The target was an NAD(P)-binding domain-containing protein from Alphaproteobacteria, possibly represented by a single domain. The site comprised a helical surface and adjoining loops, with charged, polar and nonpolar side chains.

Target sequence: MRIIVIGGSGRTGILIVEKLVAAGHSVVATIRNPKHMAETVKRGAETIVLDLDKSPLSDFTTTMKGADAVVFAAGSAAGESSALDRIGTRRTVHAAENAGVRRYLSISAIGASTGLSIRSMDDEMKDYYKQKRAAAKFITGSSLDWTILEPGELTDGGGTGKVLLSQQAINEESVPREDVAAVTVALLEEPKSAGKVVQLTRGTQTIATALKAALS

Starting minibinder, 92 residues: MFEVTPQEAAEMTLEELLALGREQASAAEEGRVDVSNGNFRYPVRIVIQALIARYNELDEEQKKYPKGSPEAKRLQEQMDAVDEVRMRLNKI

Backbone model:
Amino acid sequence: MRIIVIGGSGRTGILIVEKLVAAGHSVVATIRNPKHMAETVKRGAETIVLDLDKSPLSDFTTTMKGADAVVFAAGSAAGESSALDRIGTRRTVHAAENAGVRRYLSISAIGASTGLSIRSMDDEMKDYYKQKRAAAKFITGSSLDWTILEPGELTDGGGTGKVLLSQQAINEESVPREDVAAVTVALLEEPKSAGKVVQLTRGTQTIATALKAALS
Amino acid sequence: MFEVTPQEAAEMTLEELLALGREQASAAEEGRVDVSNGNFRYPVRIVIQALIARYNELDEEQKKYPKGSPEAKRLQEQMDAVDEVRMRLNKI
Repeated sequence: MRIIVIGGSGRTGILIVEKLVAAGHSVVATIRNPKHMAETVKRGAETIVLDLDKSPLSDFTTTMKGADAVVFAAGSAAGESSALDRIGTRRTVHAAENAGVRRYLSISAIGASTGLSIRSMDDEMKDYYKQKRAAAKFITGSSLDWTILEPGELTDGGGTGKVLLSQQAINEESVPREDVAAVTVALLEEPKSAGKVVQLTRGTQTIATALKAALS
Repeated sequence: MFEVTPQEAAEMTLEELLALGREQASAAEEGRVDVSNGNFRYPVRIVIQALIARYNELDEEQKKYPKGSPEAKRLQEQMDAVDEVRMRLNKI
């Protein structure tokens, strides 16, 4: 497949790029900062500098034309404005629709698409979830064959290859970014995940087994 | 009932297009039409495509103005209205 990875130089995005290339896919990574181009290029991706807010919508559309799927892996770091998650999602959903790319997978957070209470969270975390929730609204309101992956707290340790996947609410636990990236690739390749919100934490099942169980 | 050609939809003002889309959405939500009927579904698809095109035009125009300017805010409100109508129609 030809796959566009939005935010391909981010901590999760770079792992998704790596795994997609290793699986034999043609990958185009978008990055905001041209200083990160070497990281995605050396992993075998075509790389295009696009700003989620400032670049013309037509530039995203042109990038997506002829692609089979879009993966939204851009995210704000702590201390950055999380409005770019909402703005970037809205604009890339529109660009995918414009380009005729139906398959769209977004990485969100546990509870963002549901009525998870945020009243006890600090202001930064409240804003984080509000932006992810707004982004999910644009995705689920679209005409795309979308999937929303809702992982628990991301860690940078090596992947275990063992997860819990569920369309039902699960208790939030941590999950390595490596395992999030592997699950992202598996879901992208699974048409039954279209129209689904899938929560992800660490667990005891292989990714293949957990995915089959979650989508049965 | 909601018959429209692609050329007719492209020539409508944004307000006319939004009004047509809102009426289509309300008819479906209120059970006033058979949503599986092609005579209803085809015009809905035409309105969705026209709204997509109008959103793209509004976005390009908005980028010509400073953020927070009266022009950018007016265009943002129009883009928000387009999205609200599209989301309702996409559920059909």

All structures were predicted, and all effects came from comparing modelled interfaces rather than from measurement. Each design was made from the running best, initially the starting sequence.

## Design 1

I52K weakened predicted binding. Ile52, on binder helix 3, had only grazed target Asn98. The lysine variant could not be placed reliably, and so slight a contact did not explain the decline.

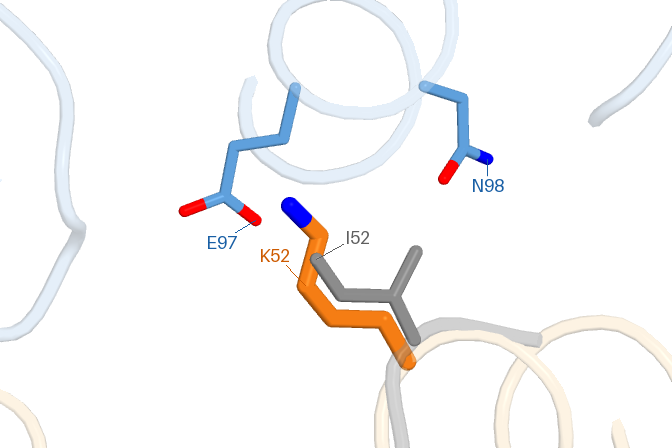
I52K near target Glu97 and Asn98, with the old side chain gray, the new one orange and target residues blue. In every panel, a dashed line is a polar contact in that particular model; the text counts only contacts that most of the models share.

## Design 2

Relative to the running best, M87L made the modelled interaction much weaker. Met87, on binder helix 4, had rested against target Lys137, Phe138 and Gly141. The variant's placement was uncertain, but leucine, being shorter and branched, may have fitted this patch less well than flexible methionine.

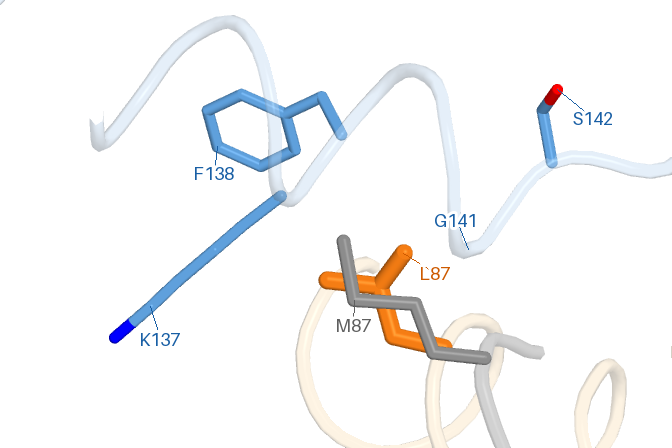
M87L with target Lys137, Phe138, Gly141 and Ser142.

## Design 3

The combination Y55R, N56S and N90S was predicted to be strongly destabilizing for binding. On binder helix 3, Tyr55 had contacted target Leu57 and His94 and hydrogen-bonded to Arg90. Binder Asn56 and Asn90 had hydrogen-bonded to target Asn98 and the Gly141 backbone, respectively. No dependable complex emerged, and the three effects could not be separated.

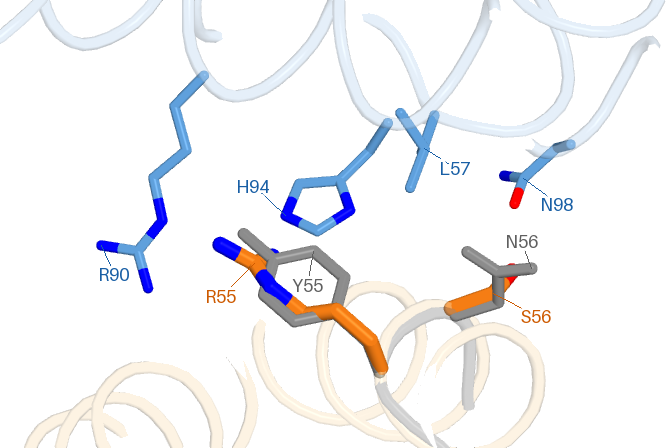
Y55R and N56S overlaid on the earlier pose, with target Leu57, Arg90, His94 and Asn98.

## Design 4

D59A, E60S and M87F together lost heavily in predicted binding. On binder helix 3, Asp59 had touched target Leu57 and formed a salt bridge with Arg91, while binder Glu60 only brushed target Ser58. Losing the bridge or replacing Met87 with a rigid ring could each have contributed to the unresolved docking.

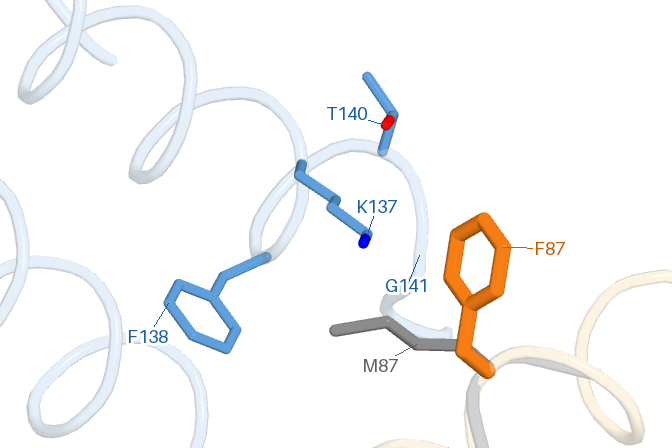
M87F overlaid on the earlier pose, with target Lys137, Phe138, Thr140 and Gly141.

## Design 5

With D59F, computed binding came out far weaker than for the running best. The binding mode was uncertain, but phenylalanine could not form a salt bridge with target Arg91, and any nonpolar contact with Leu57 apparently failed to compensate.

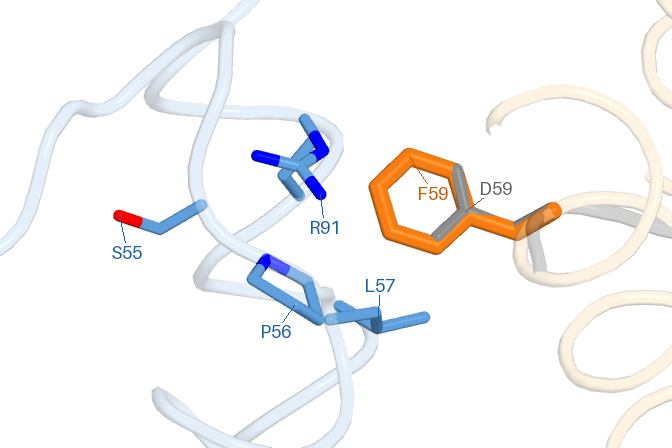
D59F overlaid on the earlier pose, with target Ser55, Pro56, Leu57 and Arg91.

## Design 6

N56Q reduced predicted binding. Glutamine retained the amide with which binder Asn56 had hydrogen-bonded to target Asn98, but carried it one carbon farther out. This may have spoiled the geometry, although no reliable structure was available to show it.

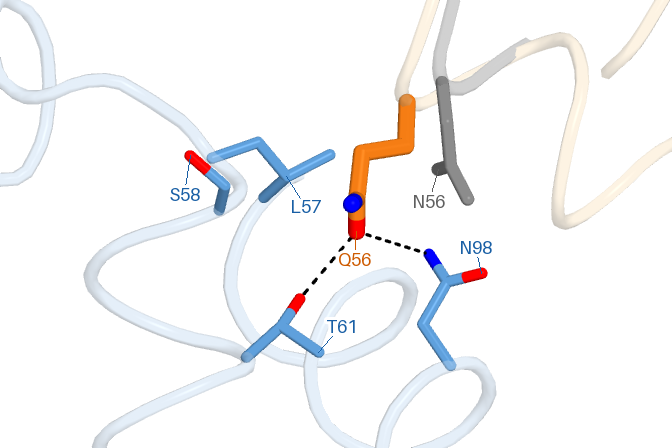
N56Q with target Leu57, Ser58, Thr61 and Asn98.

## Design 7

Compared with the running best, A27N, M79E and M87K made the predicted interaction far weaker. Ala27, on binder helix 2, had lacked steady target contact, and Met79, on helix 4, had hydrogen-bonded through its backbone to target Arg90. A positive charge at binder position 87 plausibly suited target Lys137 and Phe138 poorly, but the complex was ill defined and that mutation was not isolated.

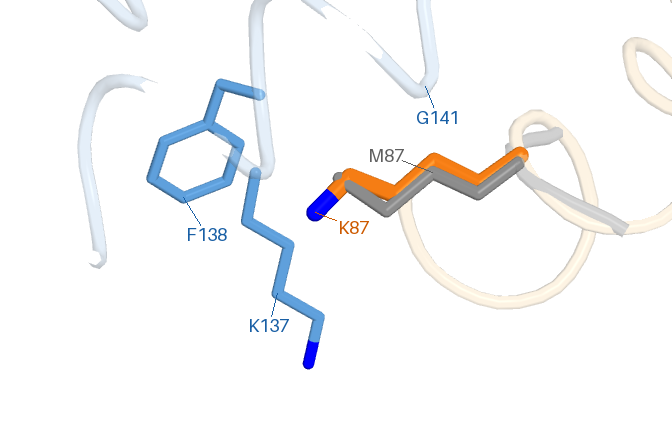
M87K overlaid on the earlier pose, with target Lys137, Phe138 and Gly141.

## Design 8

The set Y55A, D59G and K67M was computed to destabilize binding severely. It removed the ring lying against target Leu57 and His94, along with the charges that paired binder Asp59 with target Arg91 and binder loop residue Lys67 with target Asp53. Glycine may also have loosened helix 3.

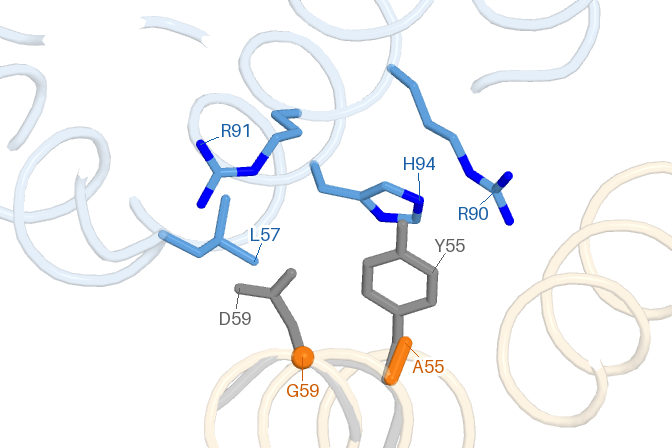
Y55A and D59G overlaid on the earlier pose, with target Leu57, Arg90, Arg91 and His94.

## Design 9

R86S lost by a wide margin in predicted binding. Arg86 of binder helix 4 had formed a hydrogen bond with target His94 and a salt bridge with Glu97. Short, neutral serine probably could replace neither.

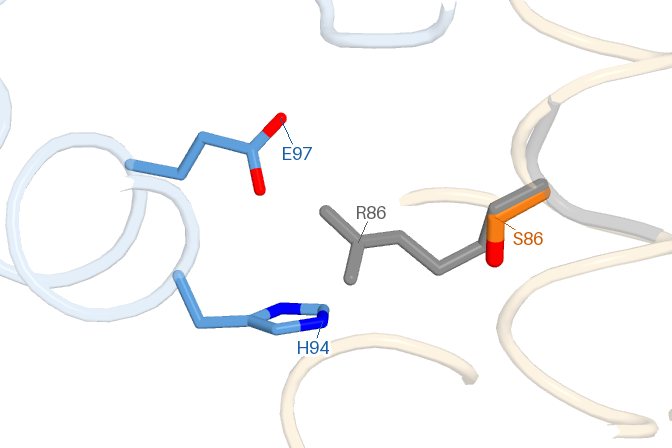
R86S overlaid on the earlier pose, with target His94 and Glu97.

## Design 10

With R86K, modelled binding came out stronger than for the running best. Lysine kept the salt bridge to target Glu97 and lay against His94 instead of hydrogen-bonding to it. Binder Ile52 also gained contact with target Glu97 and Asn98, and binder Glu60 a hydrogen bond to target Ser58, suggesting that the slimmer cation let helix 3 settle closer. R86K was carried forward.

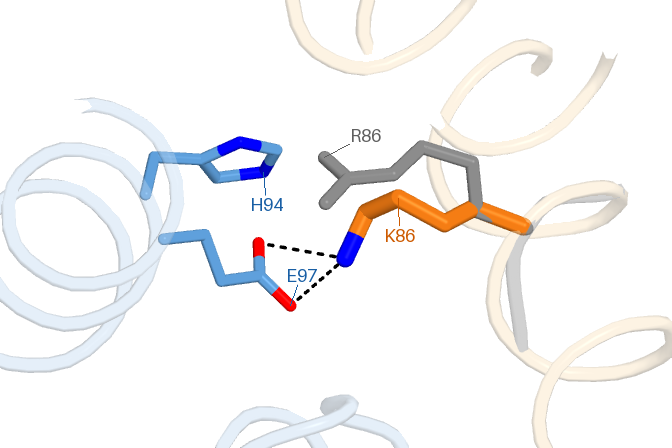
R86K with target His94 and Glu97.

## Design 11

Y55G greatly weakened predicted binding. In the running best, binder Tyr55 had nestled against target Leu57, Arg90 and His94 and hydrogen-bonded to Arg90. Glycine offered no side chain for this surface and little support for the helix, which probably explained the lack of a well-defined complex.

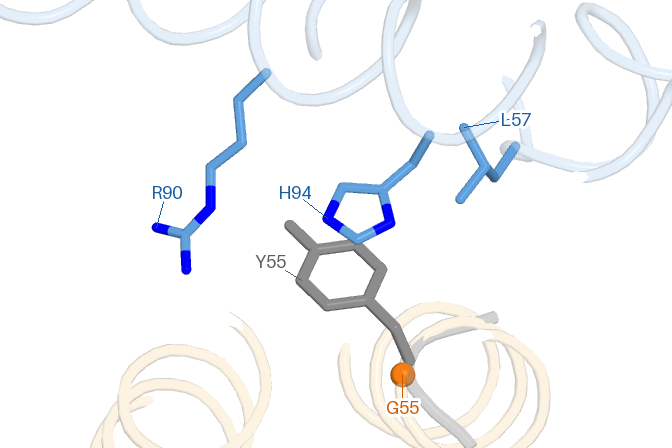
Y55G overlaid on the earlier pose, with target Leu57, Arg90 and His94.

## Design 12

Relative to the running best, Y55D, D59L and K86G made the computed interaction much weaker. The binder gave up its ring beside target Leu57 and its charged partners for target Arg91 and Glu97. Docking was uncertain, and no single mutation could be blamed.

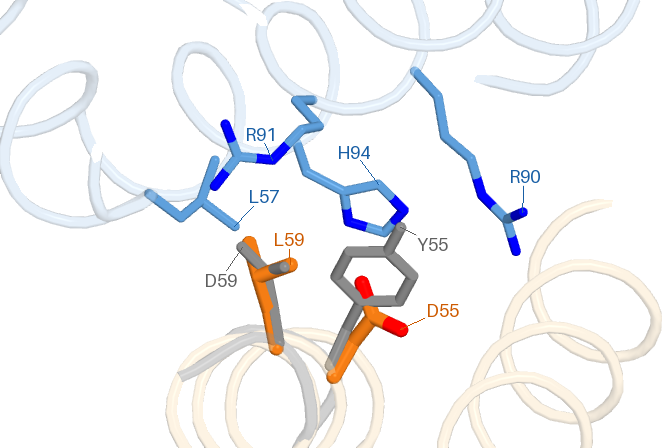
Y55D and D59L overlaid on the earlier pose, with target Leu57, Arg90, Arg91 and His94.

## Design 13

K86N was strongly destabilizing for binding in the prediction. Like serine, asparagine lacked the reach and charge with which binder Lys86 had engaged target His94 and Glu97, suggesting that the position needed a long cation.

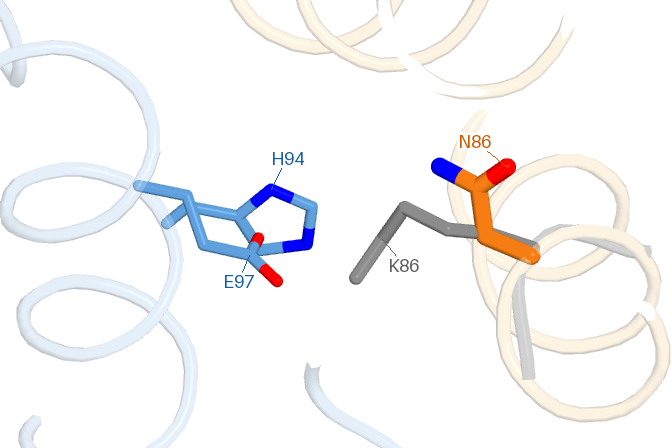
K86N overlaid on the earlier pose, with target His94 and Glu97.

## Design 14

Y55F was a winner in predicted binding. Phenylalanine kept the ring contacts with target Leu57, Arg90 and His94 but lost the hydrogen bond to Arg90, and binder Asn90 lost contact with target Ser142. The ring therefore seemed to matter more than the hydroxyl, although the contacts did not explain the gain itself. Y55F joined R86K in the running best.

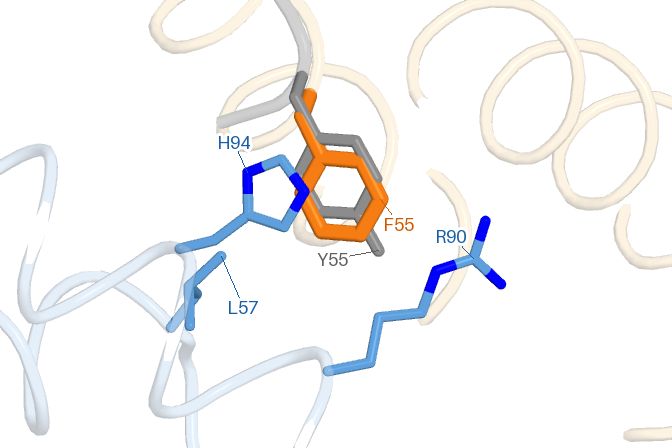
Y55F with target Leu57, Arg90 and His94.

## Design 15

With D59M, expected binding fell far below that of the running best. Methionine, though flexible, fared poorly as phenylalanine had, pointing to the missing salt bridge with target Arg91 rather than to ring shape alone.

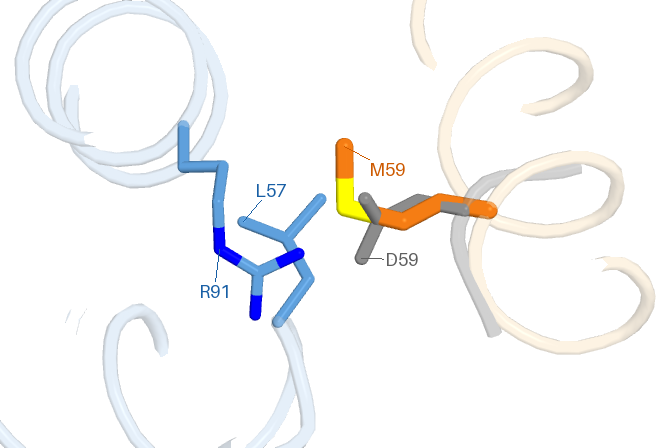
D59M with target Leu57 and Arg91.

## Design 16

I52K, N56E and Q76E together greatly improved predicted binding. Gln76, on binder helix 4, had scarcely reached target Arg90, whereas Glu76 formed salt bridges with target Arg86 and Arg90. Binder Lys52 and Glu56 kept contact with target Glu97 and Leu57, respectively, but neither engaged Asn98. Binder Asp59 lost contact with target Leu57, and binder Glu60 its hydrogen bond to target Ser58.

The new bridges offered a plausible explanation, but Q76E was not tested alone. I52K had been unfavorable by itself in the starting sequence, and its role here remained unclear. All three mutations were carried forward.

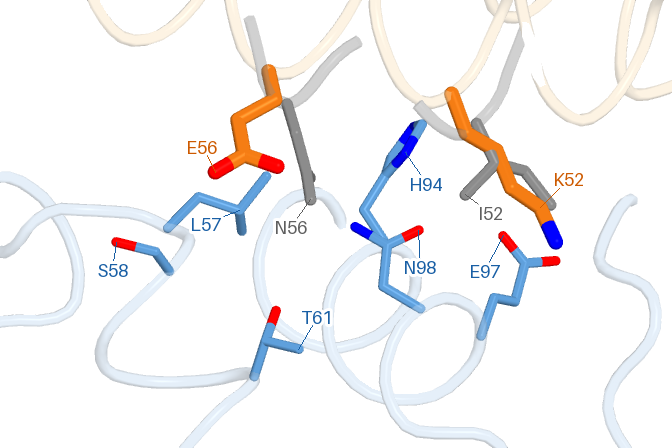
N56E and I52K with target Leu57, Ser58, Thr61, His94, Glu97 and Asn98.

## Design 17

Against the running best, D83E made the modelled interaction far weaker. Asp83, on binder helix 4, had formed a salt bridge with target Arg90, hydrogen-bonded to His94 and touched Phe138. Glutamate kept only the Phe138 contact. Binder Met79 lost its backbone bond to target Arg90, binder Lys86 left target His94, and binder Lys63 switched its hydrogen bond from the backbone of target Asp53 to that of Ser55. The extra carbon apparently shifted the interface despite the unchanged charge.

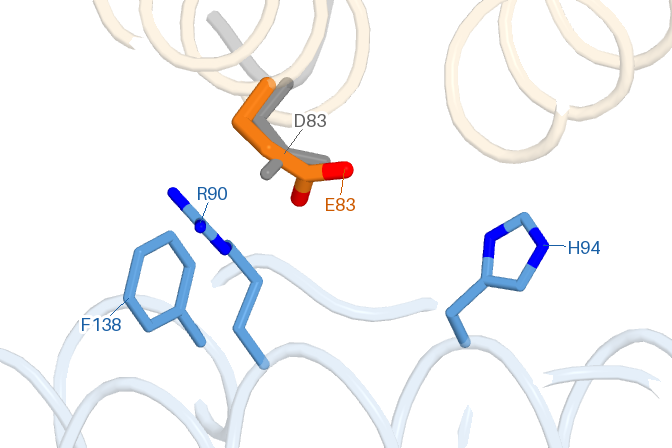
D83E with target Arg90, His94 and Phe138.

## Final design and target preferences

Design 16 ranked highest, with predicted binding far stronger than at the start. It carried I52K, Y55F, N56E, Q76E and R86K.

Final sequence: MFEVTPQEAAEMTLEELLALGREQASAAEEGRVDVSNGNFRYPVRIVIQALKARFEELDEEQKKYPKGSPEAKRLEEQMDAVDEVKMRLNKI

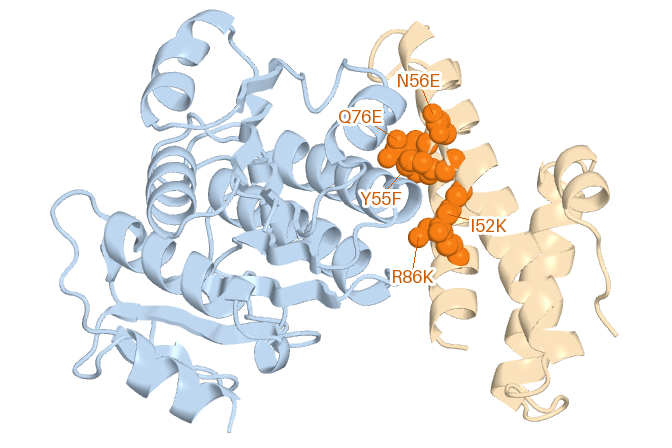
The final complex, with the target pale blue, the binder pale orange and side chains that differ from the start as orange spheres.

The predictions favored a binder whose helices 3 and 4 presented acids to the target's arginines: Asp59 to Arg91, Asp80 and Asp83 to Arg90, and Glu76 to Arg86 and Arg90. They also favored a long cation at binder position 86, lysine over arginine, facing target Glu97. The preferred nonpolar residues were an aromatic ring at position 55, phenylalanine over tyrosine, against target Leu57, Arg90 and His94, and methionine at position 87 against target Phe138 and Gly141.

Binder Lys52, Glu56 and Glu76 were supported only as a group, and the contacts of binder Lys63, Lys67, Met79, Asp80 and Asn90 were never tested individually. The predictions disfavored removing the ring at binder position 55, nonpolar residues at 59, short neutral residues at 86, and even the conservative substitutions D83E and M87L.